Scientist: The target is a bacterial methylated-DNA--protein-cysteine methyltransferase.

Target sequence: MIEWSEMDSPLGVLYLAQSGAGLCRLTFGGTEDDFRALLPSRAKSRRNPDALGDARKQLDAYFGGSQVRFRLPVDLGEMTCFQQRVLRRASAIPAGELRSYGELARDVGSPRASRAVGQALGRNPVPIVVPCHRVVGSDGKLTGYSGARGIESKRWLLRFEGAPLGEAPHG

Starting nanobody, numbered sequentially: DVQLVESGGGLVQPGGSLRLSCAASESTIKRNSMAWYRQGPGEQRELVAVISKKGNTVYADSVKGRFTISRDNAKNMVYLLMSNLRPEDTAVYYCNRLSRKPWGQGTQVTVSS

The two are predicted to dock like this:
């Protein structure tokens, strides 16, 4: 059973889904139909705002400026072990900070895998909560962003978080 | 409930300037990311400018370079300085905590020659 809900945000309506293992999909800037098409076609789903209450509350706090680290279970079970390591390492990047794809590749023990890191981040099913937008090119430019949310959303989130856009990560 | 009072609107000619103010009860401004929204006749309310709790700003493309959002946490105030106003900026302007309801009454800005 997949349970889902929506909420207002500065990026448009957010749509959220969770499985028994945790939050498994987050979208923004699209329609409810676009969101539901991303859910497994054979899984039953229902709208249940109460079930998503904690996720919605933490996202409200994020946009409200509390800058609280998300404490939400995230279901990455559809991803490979490498992809899960990449996304979990990205989750450790604080708001307002940036990392390069190469740094993340080194952090997950695959220092020459920067392209594969970018691909894993592009498959992130729960953006914002898993902050793939905080990973940028080594020169600090927003290159190679291919997710459904587009480079403009990445730029918005980074500006909102106060990240040093246009500067190399780690100074 | 938090009360937010918008003011500073009025009638202005194209190319003119206005400064909108938003006053809030208690330490509301200080504790929140704040935003200005606007709603023109028959239109949906749109986000115009955001200032995060830490002071980071983001603007809608339609107003970038012409509008400036700022905050004064000591006075519990948020401002929107609007320059080079155009007829399409005509709207009721609302101040609020980012992505929150309910809305105040807003302040009318009318840009007309």
């Amino acid at each position: 059973m997949i349970e889902w809900s929506e909420m207002d945000s500065p990026l448009g309506v957010l749509y959220l889904a969770q499985s028994g293992a945790g939050l498994c999909r987050l979208t923004f800037g699209g329609t409810e139909d676009d969101f539901r098409a991303l859910l497994p076609s054979r899984a039953k789903s229902r709208r249940n705002p109460d079930a998503l209450g904690d996720a919605r509350k933490q996202l409200d706090a994020y946009f409200g400026g509390s800058q609280v680290r998300f404490r939400l279970p995230v279901d990455l079970g559809e991803m490979t072990c490498f992809q899960q390591r990449v996304l979990r390492r990205a989750s450790a990047i604080p708001a307002g900070e940036l990392r390069s794809y190469g740094e993340l590749a080194r952090d997950v023990g695959s220092p020459r895998a920067s392209r594969a890191v970018g691909q894993a981040l592009g498959r992130n099913p729960v953006p914002i909560v898993v902050p793939c937008h905080r990973v940028v090119g080594s020169d600090g430019k927003l290159t190679g962003y291919s997710g459904a949310r587009g480079i403009e959303s990445k730029r918005w989130l980074l500006r909102f978080e106060g990240a040093p856009l246009g500067e190399a990560p780690h100074g | 409930d938090v009360q937010l009072v918008e003011s500073g609107g009025g009638l202005v000619q194209p190319g003119g300037s206005l400064r909108l103010s938003c006053a809030a009860s208690e330490s509301t401004i200080k504790r929140n990311s704040m935003a200005w929204y606007r709603q023109g006749p028959g239109e949906q309310r749109e986000l115009v400018a955001v200032i995060s709790k830490k002071g980071n700003t983001v603007y809608a493309d339609s107003v970038k370079g012409r509008f400036t959002i700022s905050r004064d946490n000591a006075k519990n105030m948020v401002y929107l300085l609007m320059s080079n106003l155009r007829p399409e900026d005509t709207a009721v302007y609302y101040c609020n905590r980012l992505s929150r309801k309910p809305w105040g009454q807003g302040t009318q800005v009318t840009v007309s020659s």

All structures and outcomes here are computed predictions, not measurements.

Is there any binding benefit from R31L+S33L in the nanobody?

Colleague: None, it's a large predicted liability. In the starting design's CDR1, R31 only grazes target G64, while S33 nestles against G64 and hydrogen-bonds to the backbone of target F63 and G65. The variant has no reliable docked arrangement. Leucine lacks serine's hydroxyl and needs more room, which may explain it, though the two mutations aren't separated.

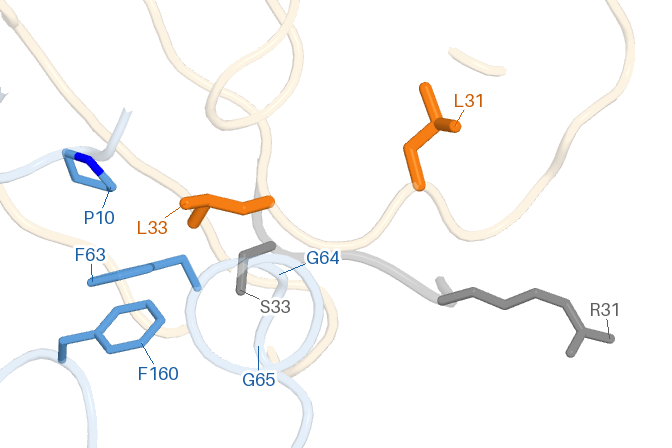
R31L+S33L near target F63, G64 and G65, with old side chains gray, new ones orange and target residues blue. The close-ups each come from a single predicted structure, whose polar contacts are dashed; only those that persist from model to model count as bonds in the text.

Scientist: Does the N32V+L98Y variant bind less or more avidly than the starting design?

Colleague: Far less avidly, by prediction. N32 in CDR1 just brushes target G64, but L98 in CDR3 sits on a hydrophobic patch formed by target P10, F63 and F160. Tyrosine may be too large there, but without a dependable model of the complex, that's only an inference.

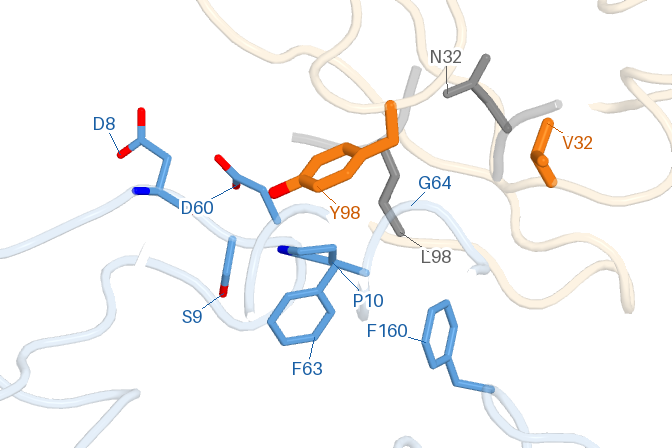
N32V+L98Y with target P10, F63, G64 and F160.

Scientist: Does S52R+L98I make the nanobody bind better?

Colleague: No, predicted binding is much worse. S52 in CDR2 and L98 both lie against target F160, and the variant can't be placed with confidence. A long, charged arginine could be awkward where a small serine meets that ring, though isoleucine also reshapes position 98.

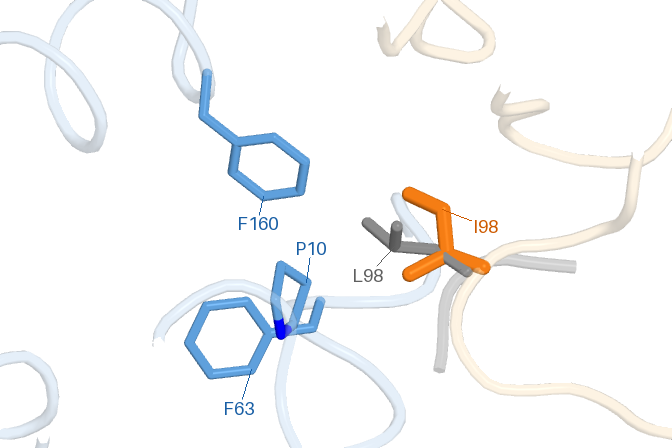
L98I with target P10, F63 and F160.

Scientist: Is anything gained from N32F+S33L?

Colleague: No, the expected loss is large, and no convincing complex emerges. Both mutations put hydrophobic bulk beside target G64. S33L has now featured in both this setback and the first, which suggests that the exposed target backbone prefers a small polar partner.

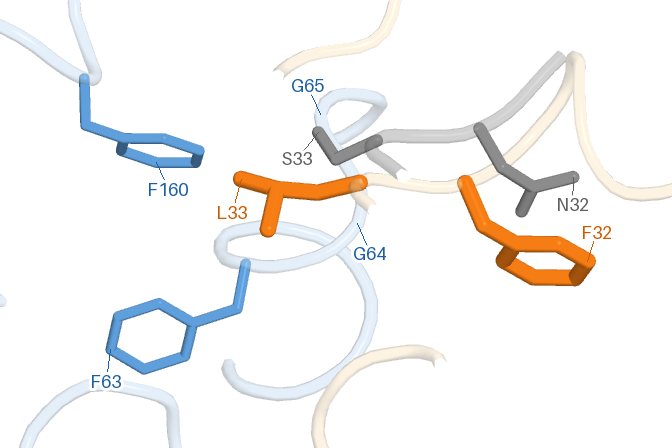
N32F+S33L with target F63, G64 and G65.

Scientist: Is binding weaker or stronger with N56S+L98F?

Colleague: It's modelled as far weaker. N56 in CDR2 hydrogen-bonds to the backbone of target F160 and rests against target G162. Serine may be too short for that bond, and phenylalanine may crowd the hydrophobic patch. The variant's placement is too uncertain to tell.

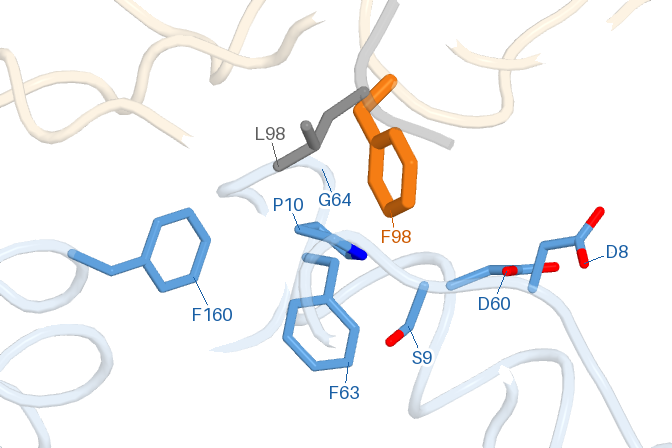
L98F with target P10, D60, F63 and F160.

Scientist: Does V50M+L98F improve binding?

Colleague: No, predicted binding drops sharply. V50 in CDR2 touches target F160, and methionine extends that to target P10 and W156. F98 keeps target P10 and F63 and picks up D60 and G64, but loses F160. The contacts don't clearly explain the drop; touching more of the target needn't mean fitting it better.

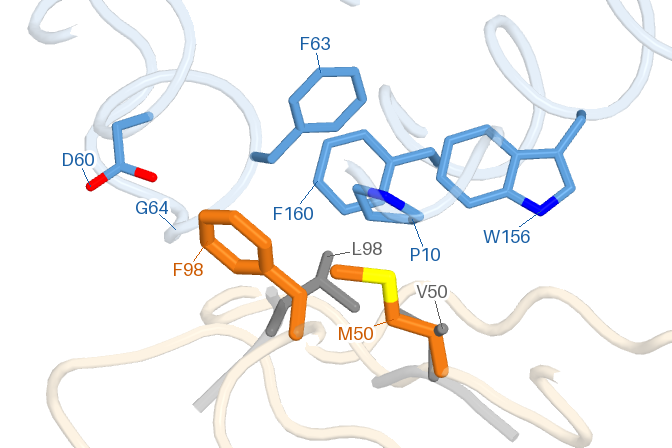
V50M+L98F with target P10, D60, F63, G64, W156 and F160.

Scientist: Any benefit from L98I+K101H?

Colleague: No predicted benefit and no harm, so the starting design stays the current lead. I98 holds on to target P10 and F63 while giving up F160. In CDR3, K101 skims target D8, and histidine makes no lasting contact. An aliphatic residue of leucine's size seems tolerable at 98, which shifts suspicion for the S52R+L98I result toward the arginine.

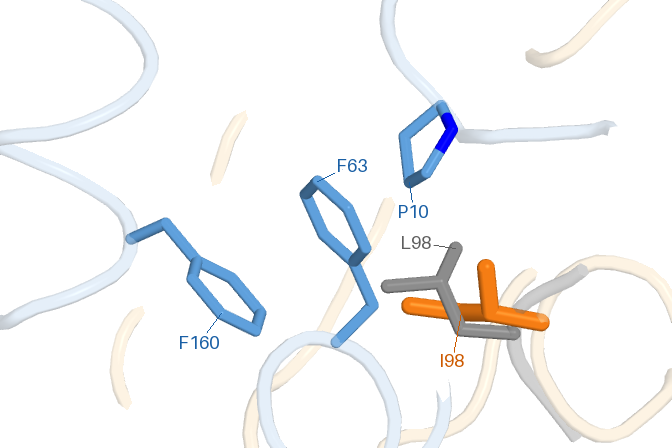
L98I beside target P10, F63 and F160.

Scientist: Does N32L+N56G bind less or more avidly than the current lead?

Colleague: Much less avidly, the predictions say, with no trustworthy binding position. N32's contact with target G64 is marginal, whereas glycine at 56 removes the side chain beside target F160 and G162. Losing N56's hydrogen bond would fit both this round and N56S, though each has a companion mutation.

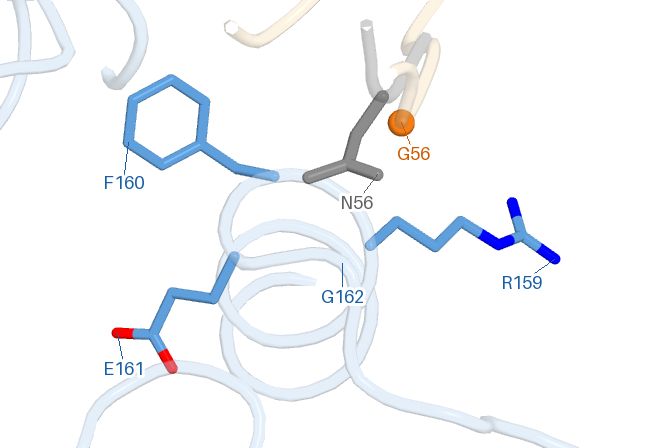
N56G with target R159, F160, E161 and G162.

Scientist: Does L98H+K101G make it bind better?

Colleague: No, it's expected to bind far worse, and the docking is unresolved. Histidine brings a polar ring to the patch of target P10, F63 and F160. Glycine removes the faint contact with target D8 and may loosen CDR3. Since lysine at 101 appeared dispensable earlier, I suspect H98, but can't exclude the glycine.

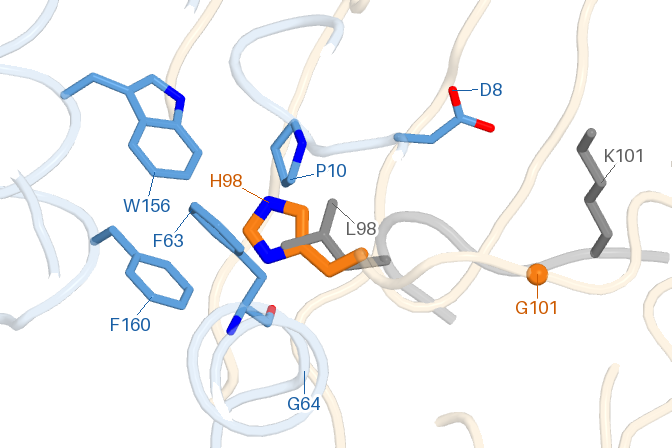
L98H+K101G with target D8, P10, F63 and F160.

Scientist: Is there a binding benefit from S99T+R100K?

Colleague: Yes, a predicted benefit, and this becomes the current lead. In CDR3, S99 touches target S9, and threonine, with its extra methyl, also reaches target P10. R100 hardly meets target D60, whereas K100 forms a salt bridge with it. The charge is unchanged, so lysine presumably positions it better. Either mutation, or both, could be responsible.

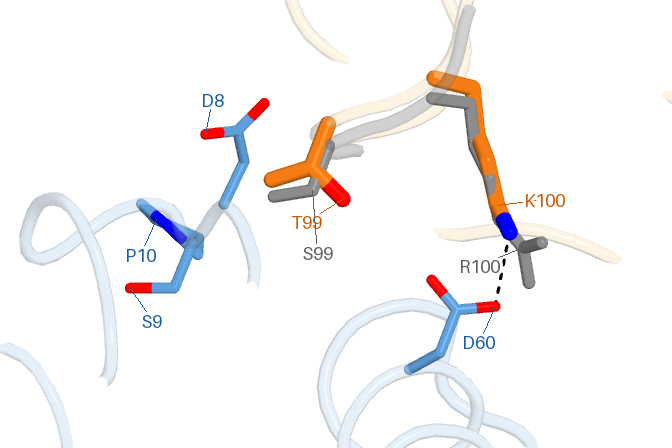
S99T+R100K with target D8, S9, P10 and D60.

Scientist: With K53P+K54Q added, is binding weaker or stronger?

Colleague: Stronger, by prediction, so both carry forward. In CDR2, proline keeps the contact K53 had with target G65. K54 had no consistent partner, and glutamine lightly touches that same glycine, while the nanobody's S52 eases away from target F160. Those contacts explain little. Proline may stiffen the loop, or shedding positive charge may help.

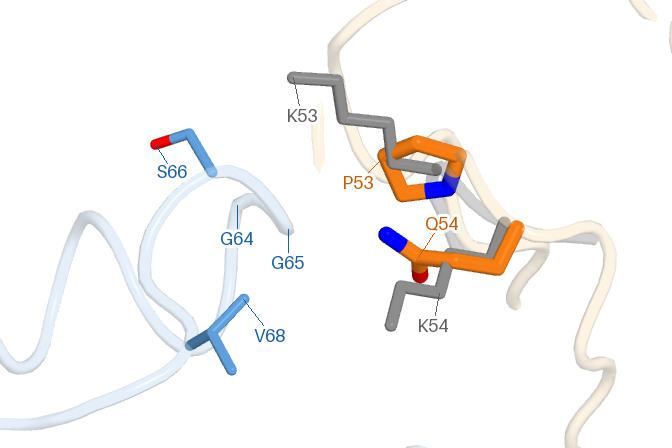
K53P+K54Q with target G64, G65, S66 and V68.

Scientist: Does S33H+V50L improve on the current lead?

Colleague: No, computed binding is much poorer, with no credible complex. In the current lead, S33 hydrogen-bonds to the backbone of target F63 and G64, and V50 leans on target F160. Both replacements are larger. Histidine can form hydrogen bonds, so the trouble at 33 may be space as much as polarity.

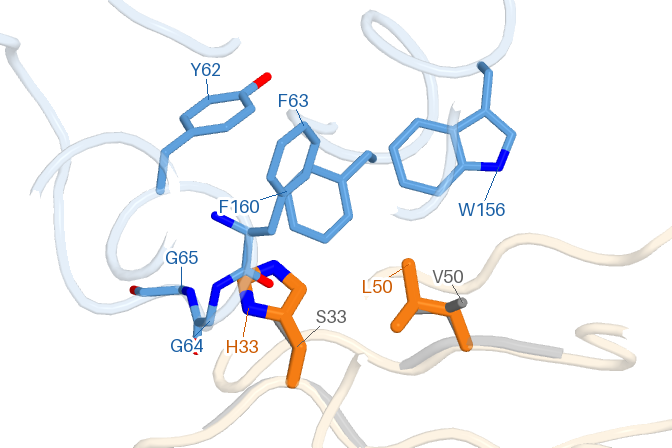
S33H+V50L laid onto the earlier design's pose, with target F63, G64, G65 and F160.

Scientist: Any benefit from N32Y+S33W?

Colleague: None, it's a severe predicted liability. Big aromatic rings replace N32, at the fringe of target G64, and S33, which is pressed against it. The variant finds no well-defined position, plausibly because the rings keep CDR1 from approaching the target backbone.

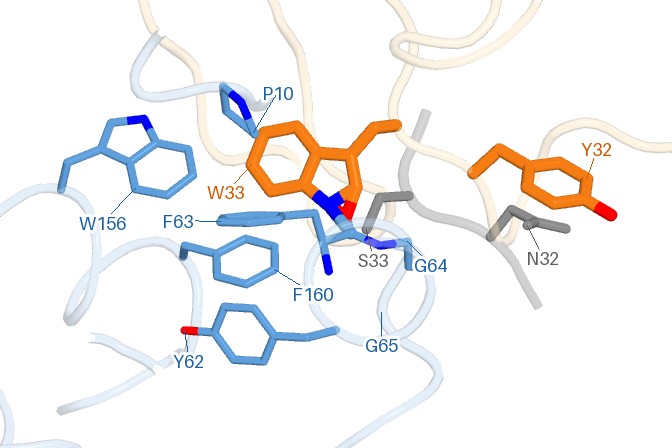
N32Y+S33W with target Y62, F63, G64 and G65.

Scientist: Does S33Y+S52T bind less or more avidly?

Colleague: Far less avidly in the prediction, with no reliable placement. Threonine is a modest change at 52, where serine now only grazes target F160. Tyrosine has a hydroxyl, but probably holds it too far out to reproduce S33's bonds to target F63 and G64. Every enlargement at 33 so far has accompanied a large loss.

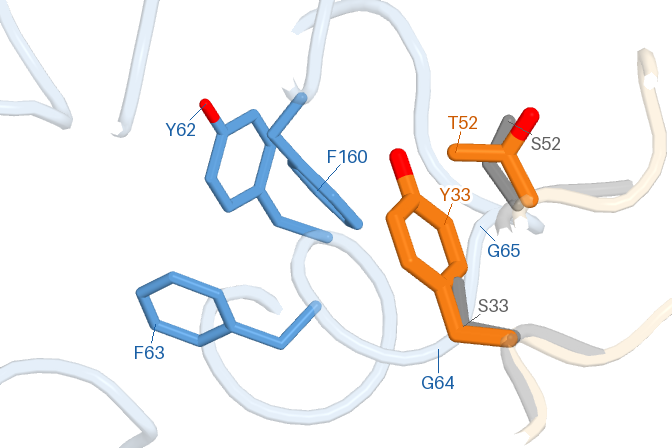
S33Y+S52T laid onto the earlier design's pose, with target F63, G64, G65 and F160.

Scientist: Does I29V+S52N make it bind better?

Colleague: Yes, predicted binding goes up, and this is the new current lead. Position 29 in CDR1 has no regular target contact with either residue. N52 turns serine's glancing touch into packing against target F160 and a hydrogen bond to its backbone. The amide's reach probably suits that gap, although an indirect effect of V29 remains possible.

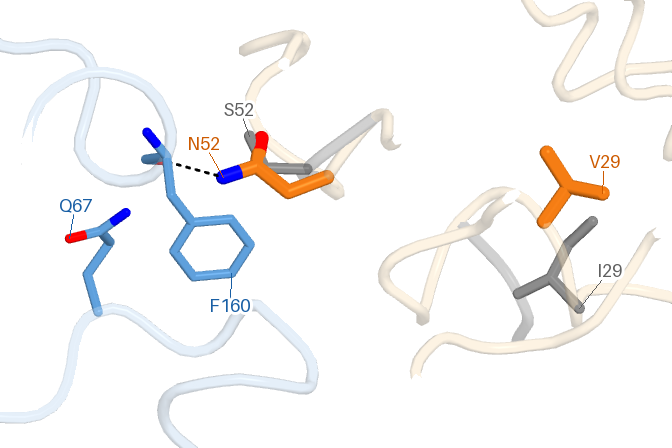
I29V+S52N with target Q67 and F160.

Scientist: Is anything gained from Q54A+K100Y?

Colleague: No, it's a predicted loss, so the current lead stands. In that design, Q54 hydrogen-bonds to the backbone of target G65, and K100 pairs with target D60. Neither replacement keeps a stable contact. Alanine has no amide and tyrosine no positive charge, so both losses may contribute.

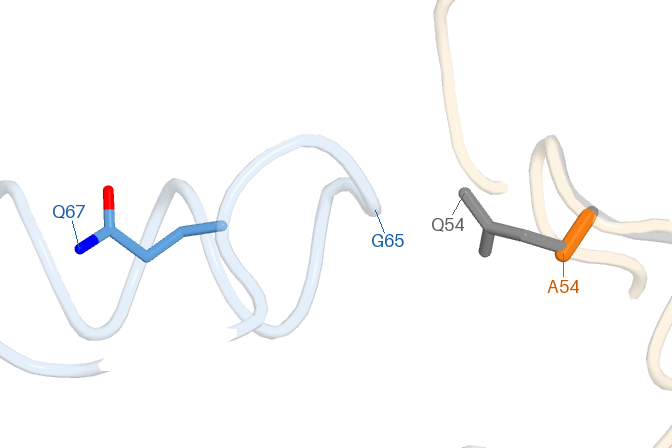
Q54A with target G65 and Q67.

Scientist: Which design is best overall?

Colleague: The one carrying I29V+S52N+K53P+K54Q+S99T+R100K. It has a confidently modelled interface and is predicted to bind far better than the start.

Final sequence: DVQLVESGGGLVQPGGSLRLSCAASESTVKRNSMAWYRQGPGEQRELVAVINPQGNTVYADSVKGRFTISRDNAKNMVYLLMSNLRPEDTAVYYCNRLTKKPWGQGTQVTVSS

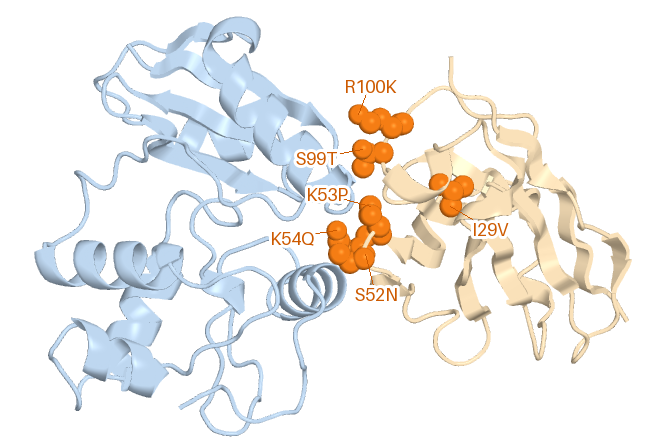
The whole final complex, with the target pale blue, the nanobody pale orange and side chains that differ from the start as orange spheres.

Scientist: So what does this target want from a binder?

Colleague: The predictions favor compact polar side chains against its exposed backbone. The nanobody's S33 bonds to target F63, G64 and G65, with P53 and Q54 also meeting G65. Asparagines at 52 and 56 bond to the backbone of target F160.

For the hydrophobic surface, they favor modest aliphatic residues: V50 on target F160, V58 on target W156, R159 and F160, and leucine or perhaps isoleucine at 98 on target P10 and F63. Alongside, threonine at 99 covers target S9 and P10, and lysine at 100 pairs with target D60.

They disfavor bulk at 33, rings at 98, larger residues at 50, arginine at 52, shorter ones at 56 and hydrophobic replacements at 32, though all of these come from paired mutations. Like charges also remain close, with the nanobody's framework D61 near target E152 and its K64 near target R159, and whether relieving them would help is untested.